Nanobody mutations against a cyanobacterial DUF3368 protein

The starting design is a nanobody that sits across the strands, loops and a helix end of its target, a DUF3368 domain-containing protein from Cyanobacteriota.

Target sequence: MNYQSSIVCDTGPLISLEKIKNGYQFINQLYNQIFVPKIVIEELYRGQFANWDDYKYFYSVGDCLKIVEEELETLPILEILDNGEKQAIQLAYQLQLPLLIEEEKGRKIAQQLGLKFSGIAGQILKANRENLITSEEAKKKLGELLNNGRIGQKMYNELANAIL

Starting nanobody: QVQLQESGGGLVQPGGSLRLSCAASGFTVGDNFMYWVRQAPEKGLEWVSTIQPGGGAKYYKESVKGRFTVSRDNAKNTLYLQMNSLKPEDAAQYYCATLYLETDTYAKDYRGQGTQVTVSS

All structures and binding outcomes here are computed, not measured. Numbering runs sequentially along each chain, without an antibody scheme.

Binder Phe33 and Leu99 cover a hydrophobic patch formed by target Phe35, Val68, Leu95 and Leu97. Binder Tyr35, Trp47, Thr50 and Gln52 make hydrogen bonds along target Gln94 to Gln96, while the CDR3 backbone pairs with target Ile67 and Glu69. Each round mutates the reference, meaning the best design so far.

Round 1. Binder Phe33 and Leu99 both touch target Phe35 and Leu95. What happens with Phe33Trp and Leu99Tyr?

Prediction: The variant ranks far worse and cannot be placed reliably. The larger rings may overcrowd the patch.

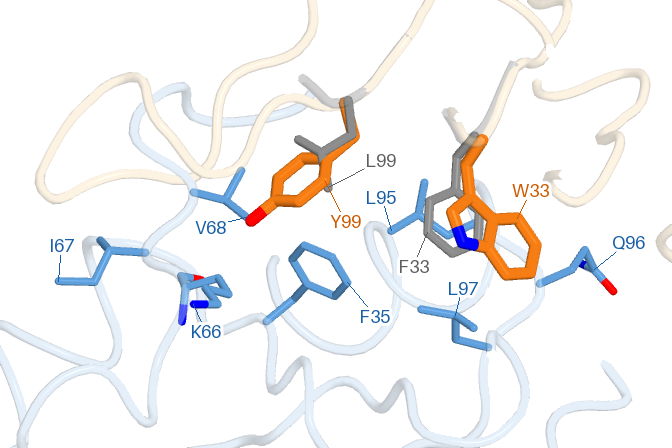
Phe33Trp and Leu99Tyr overlaid on the reference pose near target Phe35 and Leu95, with old side chains gray, new ones orange and target residues blue. Here and below, any dashes link polar atoms that lie close in one sampled model; some don't hold up in repeat predictions, and the text doesn't count them.

Round 2. Binder Phe33, in CDR1, rests against target Phe35, Leu95 and Leu97. What does Phe33Trp do alone?

Prediction: It ranks lower. Tryptophan keeps those contacts, reaches target Ser6 and hydrogen-bonds to the Leu95 backbone, but binder Leu45 and Trp47 lose their hydrogen bonds. Its bulk may displace the framework.

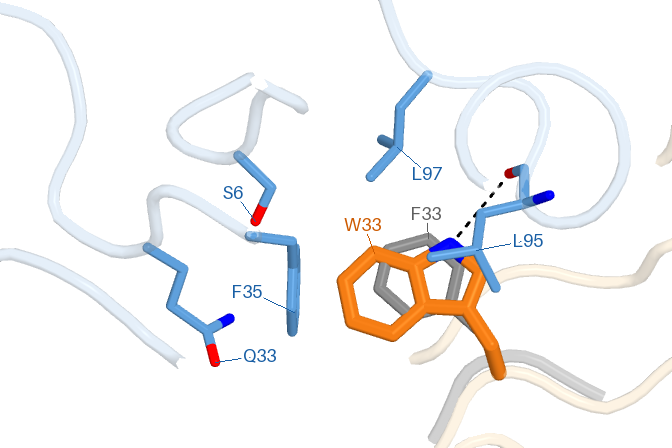
Phe33Trp beside target Ser6, Phe35, Leu95 and Leu97.

Round 3. In CDR3, Asp104 lies near the like-charged target Asp63 and bonds through its backbone to target Lys66, while binder Lys108 touches target Glu70. How do Asp104Glu and Lys108Arg fare?

Prediction: The pair ranks higher and enters the reference. Glu104 behaves like the aspartate, while Arg108 adds a salt bridge to target Glu70. That bridge plausibly helps, although neither mutation is tested alone.

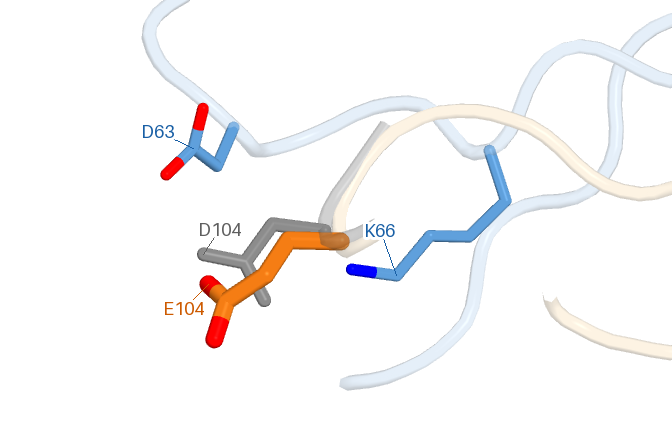
Asp104Glu beside target Asp63 and Lys66.

Round 4. Binder Asp31 has no lasting target contact, and Gln52, in CDR2, hydrogen-bonds to the backbone of target Leu95 and Gln96. What follows from Asp31Glu and Gln52Tyr?

Prediction: The pair is predicted to be tolerated, and the reference stands. Glu31 grazes target Tyr3. Tyr52 keeps the Gln96 bond and touches target Leu97, but binder Arg108 loses its salt bridge. Gains and losses may cancel.

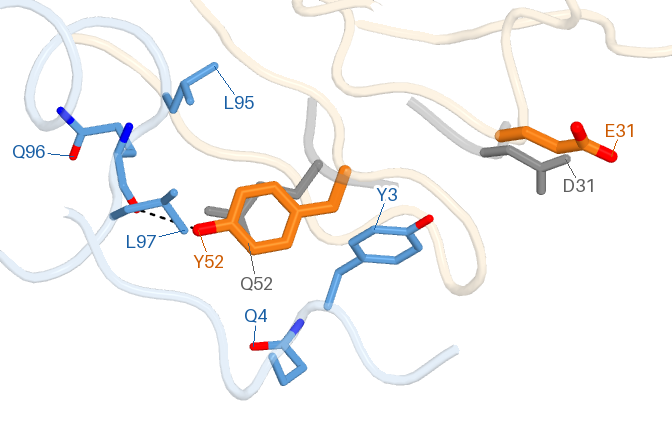
Asp31Glu and Gln52Tyr with target Tyr3, Gln96 and Leu97.

Round 5. Binder Gln52 bonds to the target backbone, and Leu99, in CDR3, fits against target Phe35, Val68 and Leu95. What about Gln52Asn with Leu99Tyr?

Prediction: The predicted effect is strongly negative, and no dependable complex emerges. Tyr99 also appears in round 1, suggesting crowding, though the shorter asparagine could contribute.

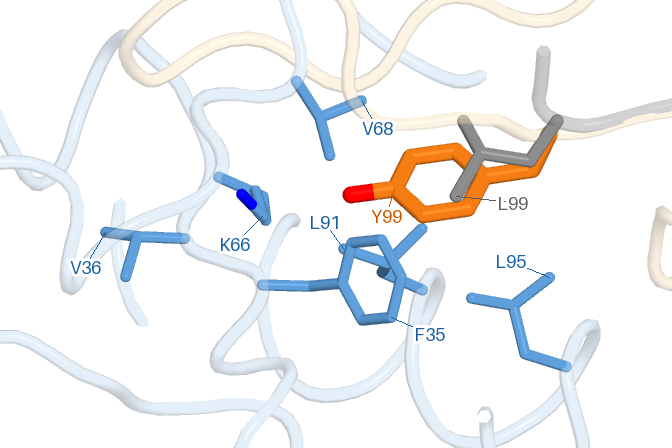
Leu99Tyr overlaid on the reference pose near target Phe35, Val68 and Leu95.

Round 6. Binder Tyr35, in CDR1, hydrogen-bonds to target Gln94 and lies against it and Leu95. How does Tyr35His compare?

Prediction: It underperforms badly in silico, leaving the nanobody's placement uncertain. Histidine is probably too short to reproduce tyrosine's bond and packing at the helix end.

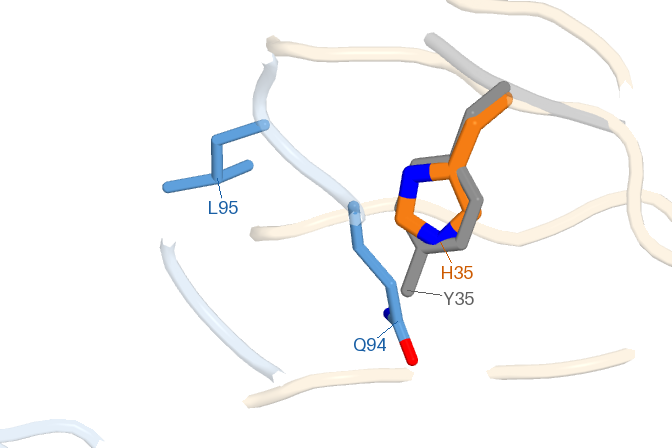
Tyr35His beside target Gln94 and Leu95.

Round 7. In CDR2, Thr50 bonds to the target Gln94 backbone and touches Leu95, while binder Tyr59 leans on target Gln96. What do Thr50Phe and Tyr59Ser do?

Prediction: Together they rank much lower. Phe50 trades its old contacts for target Gln96, and Ser59 loses touch with the target. Binder Phe33, Leu45 and Gln52 also shed contacts, though Glu104 gains a salt bridge to target Lys66. A bulky ring lacking threonine's hydroxyl may fit poorly, but losing Tyr59 could matter too.

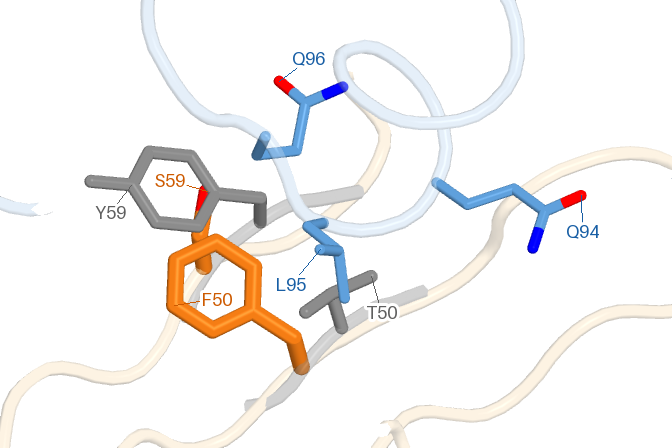
Thr50Phe and Tyr59Ser with target Gln94, Leu95 and Gln96.

Round 8. Binder Gln52 hydrogen-bonds to the backbone of target Leu95 and Gln96. Where does Gln52His rank?

Prediction: It ranks far higher and becomes the reference. Histidine keeps the same bonds, and binder Ala107 now touches target Val68. The stiffer ring may hold the bonding geometry better, but the contacts do not explain so large a gain.

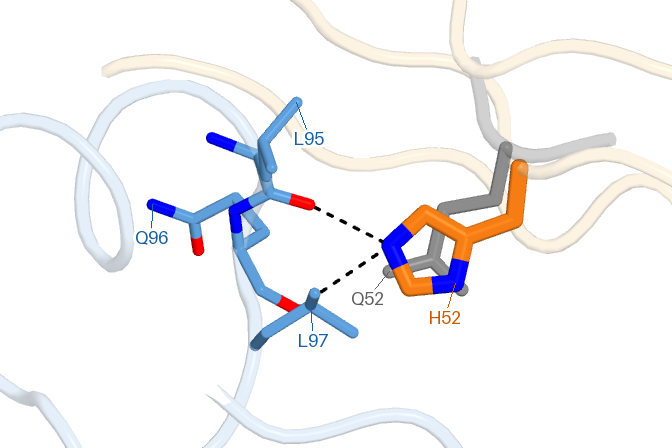
Gln52His beside target Leu95, Gln96 and Leu97.

Round 9. Binder Phe33 covers the hydrophobic patch, and Tyr35 holds target Gln94 and Leu95. What comes of Phe33Glu with Tyr35Ile?

Prediction: The pair is predicted to be severely damaging, with no trustworthy placement. Likely causes are a charge on a nonpolar surface and the loss of tyrosine's hydrogen bond.

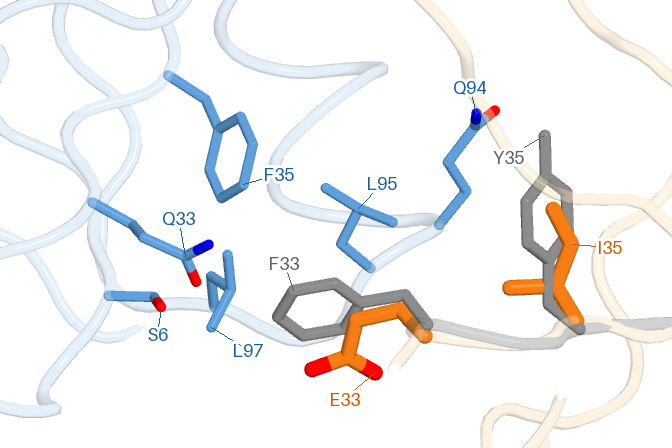
Phe33Glu and Tyr35Ile overlaid on the reference pose near target Phe35, Gln94 and Leu95.

Round 10. Binder His52 bonds to the backbone of target Leu95 and Gln96. What is the effect of His52Ala?

Prediction: The design ranks far worse. Alanine touches target Tyr3 instead. A methyl group cannot make hydrogen bonds, which probably explains the drop.

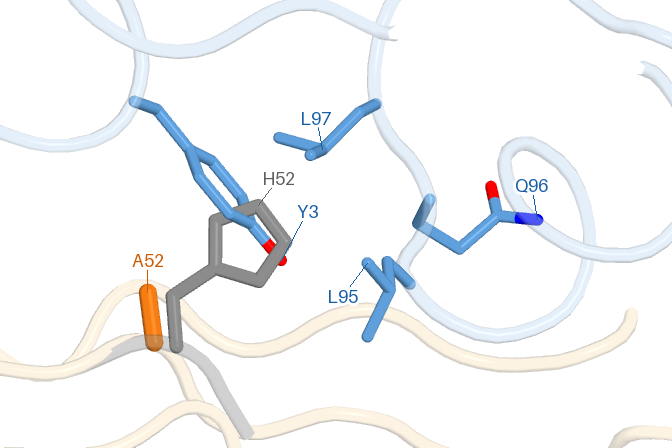
His52Ala with target Tyr3, Leu95 and Gln96.

Round 11. Binder Tyr106, in CDR3, lies against target Ile67 and Glu69. How does Tyr106Phe fare?

Prediction: It ranks about level and is not kept. Phenylalanine retains the same partners while nearby CDR3 contacts shift, so the hydroxyl seems dispensable.

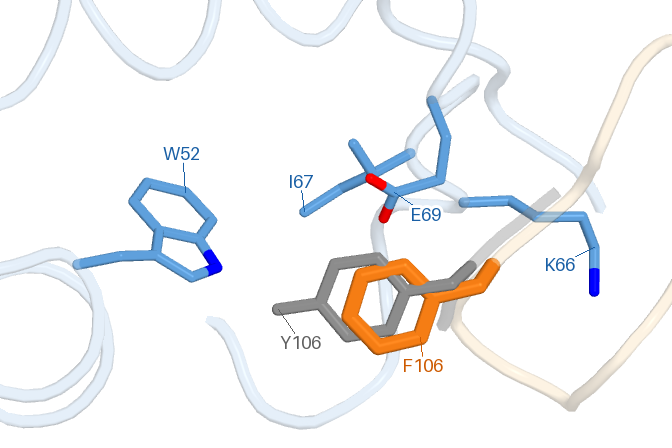
Tyr106Phe beside target Ile67 and Glu69.

Round 12. Binder Phe33 contacts target Phe35, Leu95 and Leu97. What happens with Phe33Arg?

Prediction: The predicted effect is negative. Arginine hydrogen-bonds to target Ser6 and still meets the leucines, but loses target Phe35. Taken with the tryptophan result, this suggests that an added polar bond cannot replace a well-sized ring.

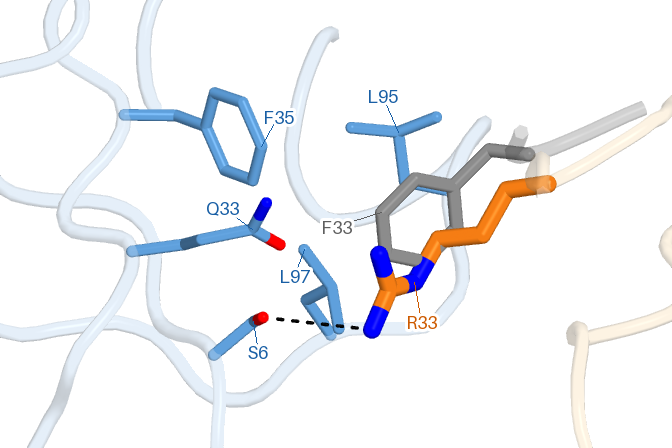
Phe33Arg beside target Ser6, Phe35, Leu95 and Leu97.

Round 13. Binder Ala107 pairs backbone to backbone with target Ile67 and Glu69 and touches Val68. What does Ala107Asn do?

Prediction: It ranks much worse, and the model finds no convincing arrangement. A larger polar side chain may lack room here and disrupt the pairing.

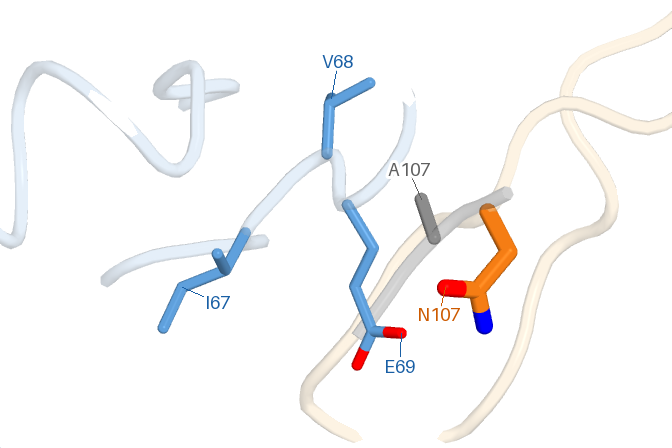
Ala107Asn overlaid on the reference pose near target Ile67, Val68 and Glu69.

Round 14. Binder His52 bonds to the backbone of target Leu95 and Gln96, and binder Tyr59 also touches Gln96. How do His52Thr and Tyr59Asn compare?

Prediction: They underperform by a wide margin in silico. Neither new residue holds a stable contact, and binder Phe33 and Thr50 lose target Leu95. Both replacements may be too short.

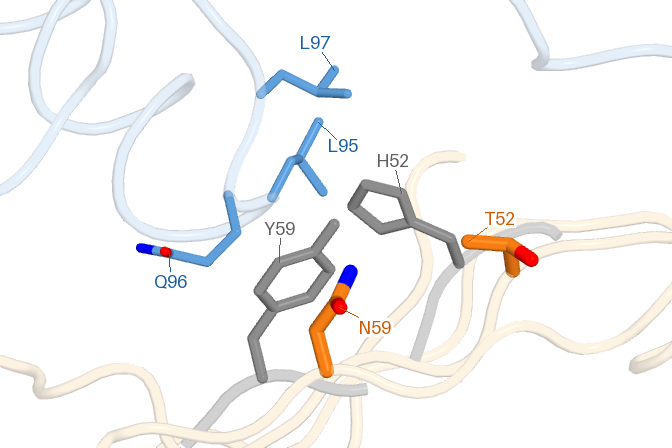
His52Thr and Tyr59Asn with target Leu95, Gln96 and Leu97.

Round 15. Binder Thr105, in CDR3, touches target Asp63 and pairs with the Ile67 backbone. What follows from Thr105Asn?

Prediction: The ranking is essentially unchanged, so the reference stays. Asparagine hydrogen-bonds to target Asp63 and preserves the backbone pairing, which may matter more than the side chain.

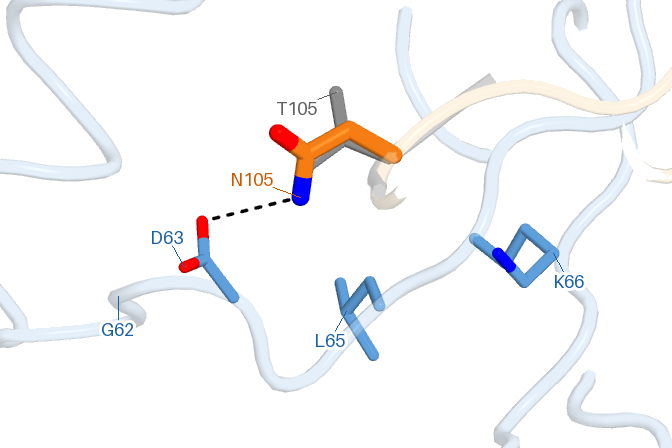
Thr105Asn beside target Asp63, Leu65 and Lys66.

Round 16. Binder Phe33 sits on the hydrophobic patch, and Asp109, in CDR3, touches target Leu72. What about Phe33Lys with Asp109Asn?

Prediction: The combination is predicted to be highly damaging. Lys33 only brushes target Leu95 and Leu97. Asn109 bonds through its backbone to target Glu70, while binder Arg108 loses its salt bridge there. Lost aromatic packing is a likely contributor, though the mutations are not separated.

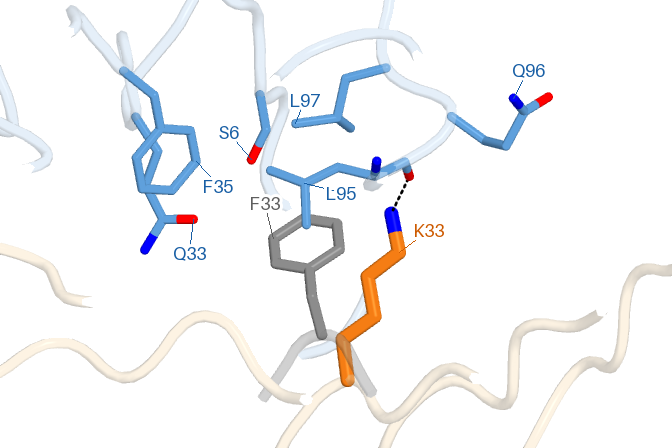
Phe33Lys beside target Phe35, Leu95 and Leu97.

Round 17. Binder Asp109 rests against target Leu72. Where does Asp109Val rank?

Prediction: It outperforms the reference in silico and is kept. Valine lies against target Glu70. Binder Leu45 and Thr103 gain backbone hydrogen bonds to target Glu73 and Lys66 respectively, and binder Leu101 reaches target Phe35, though Ala107 leaves target Val68. Removing a negative charge beside this acidic target loop may let the nanobody settle closer.

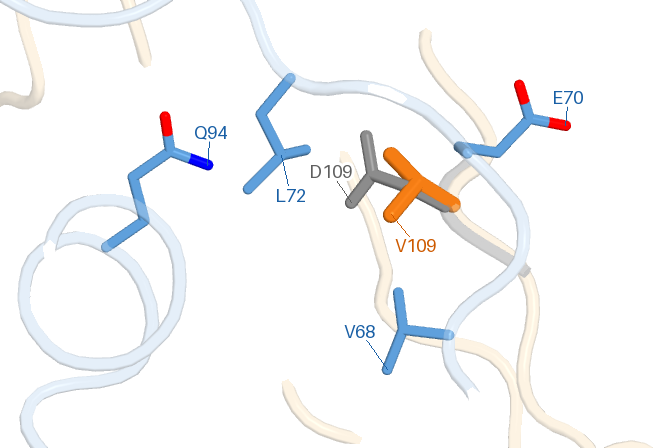
Asp109Val beside target Val68, Glu70 and Leu72.

The best design carries Gln52His, Asp104Glu, Lys108Arg and Asp109Val. It ranks far higher than the start, and its interface is modelled with confidence.

Final nanobody: QVQLQESGGGLVQPGGSLRLSCAASGFTVGDNFMYWVRQAPEKGLEWVSTIHPGGGAKYYKESVKGRFTVSRDNAKNTLYLQMNSLKPEDAAQYYCATLYLETETYARVYRGQGTQVTVSS

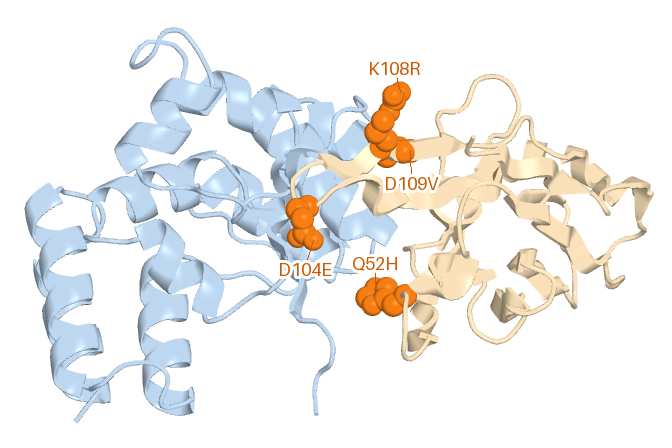
The final complex, with the target pale blue, the binder pale orange and side chains that differ from the start as orange spheres.

The predictions favor a binder that covers the target's hydrophobic patch with Phe33 and Leu99 and grips the helix end with Tyr35, Trp47 and Thr50. Binder position 52 needs a side chain able to hydrogen-bond to the target backbone, with histidine the best of those tried. CDR3 should keep its backbone pairing and the small Ala107, while positions 105 and 106 accept conservative changes. Beside target Glu70, the models prefer uncharged Val109, along with Arg108, introduced only together with Glu104. They argue against extra bulk or charge on the patch, shortening binder Tyr35 or His52, and enlarging Ala107.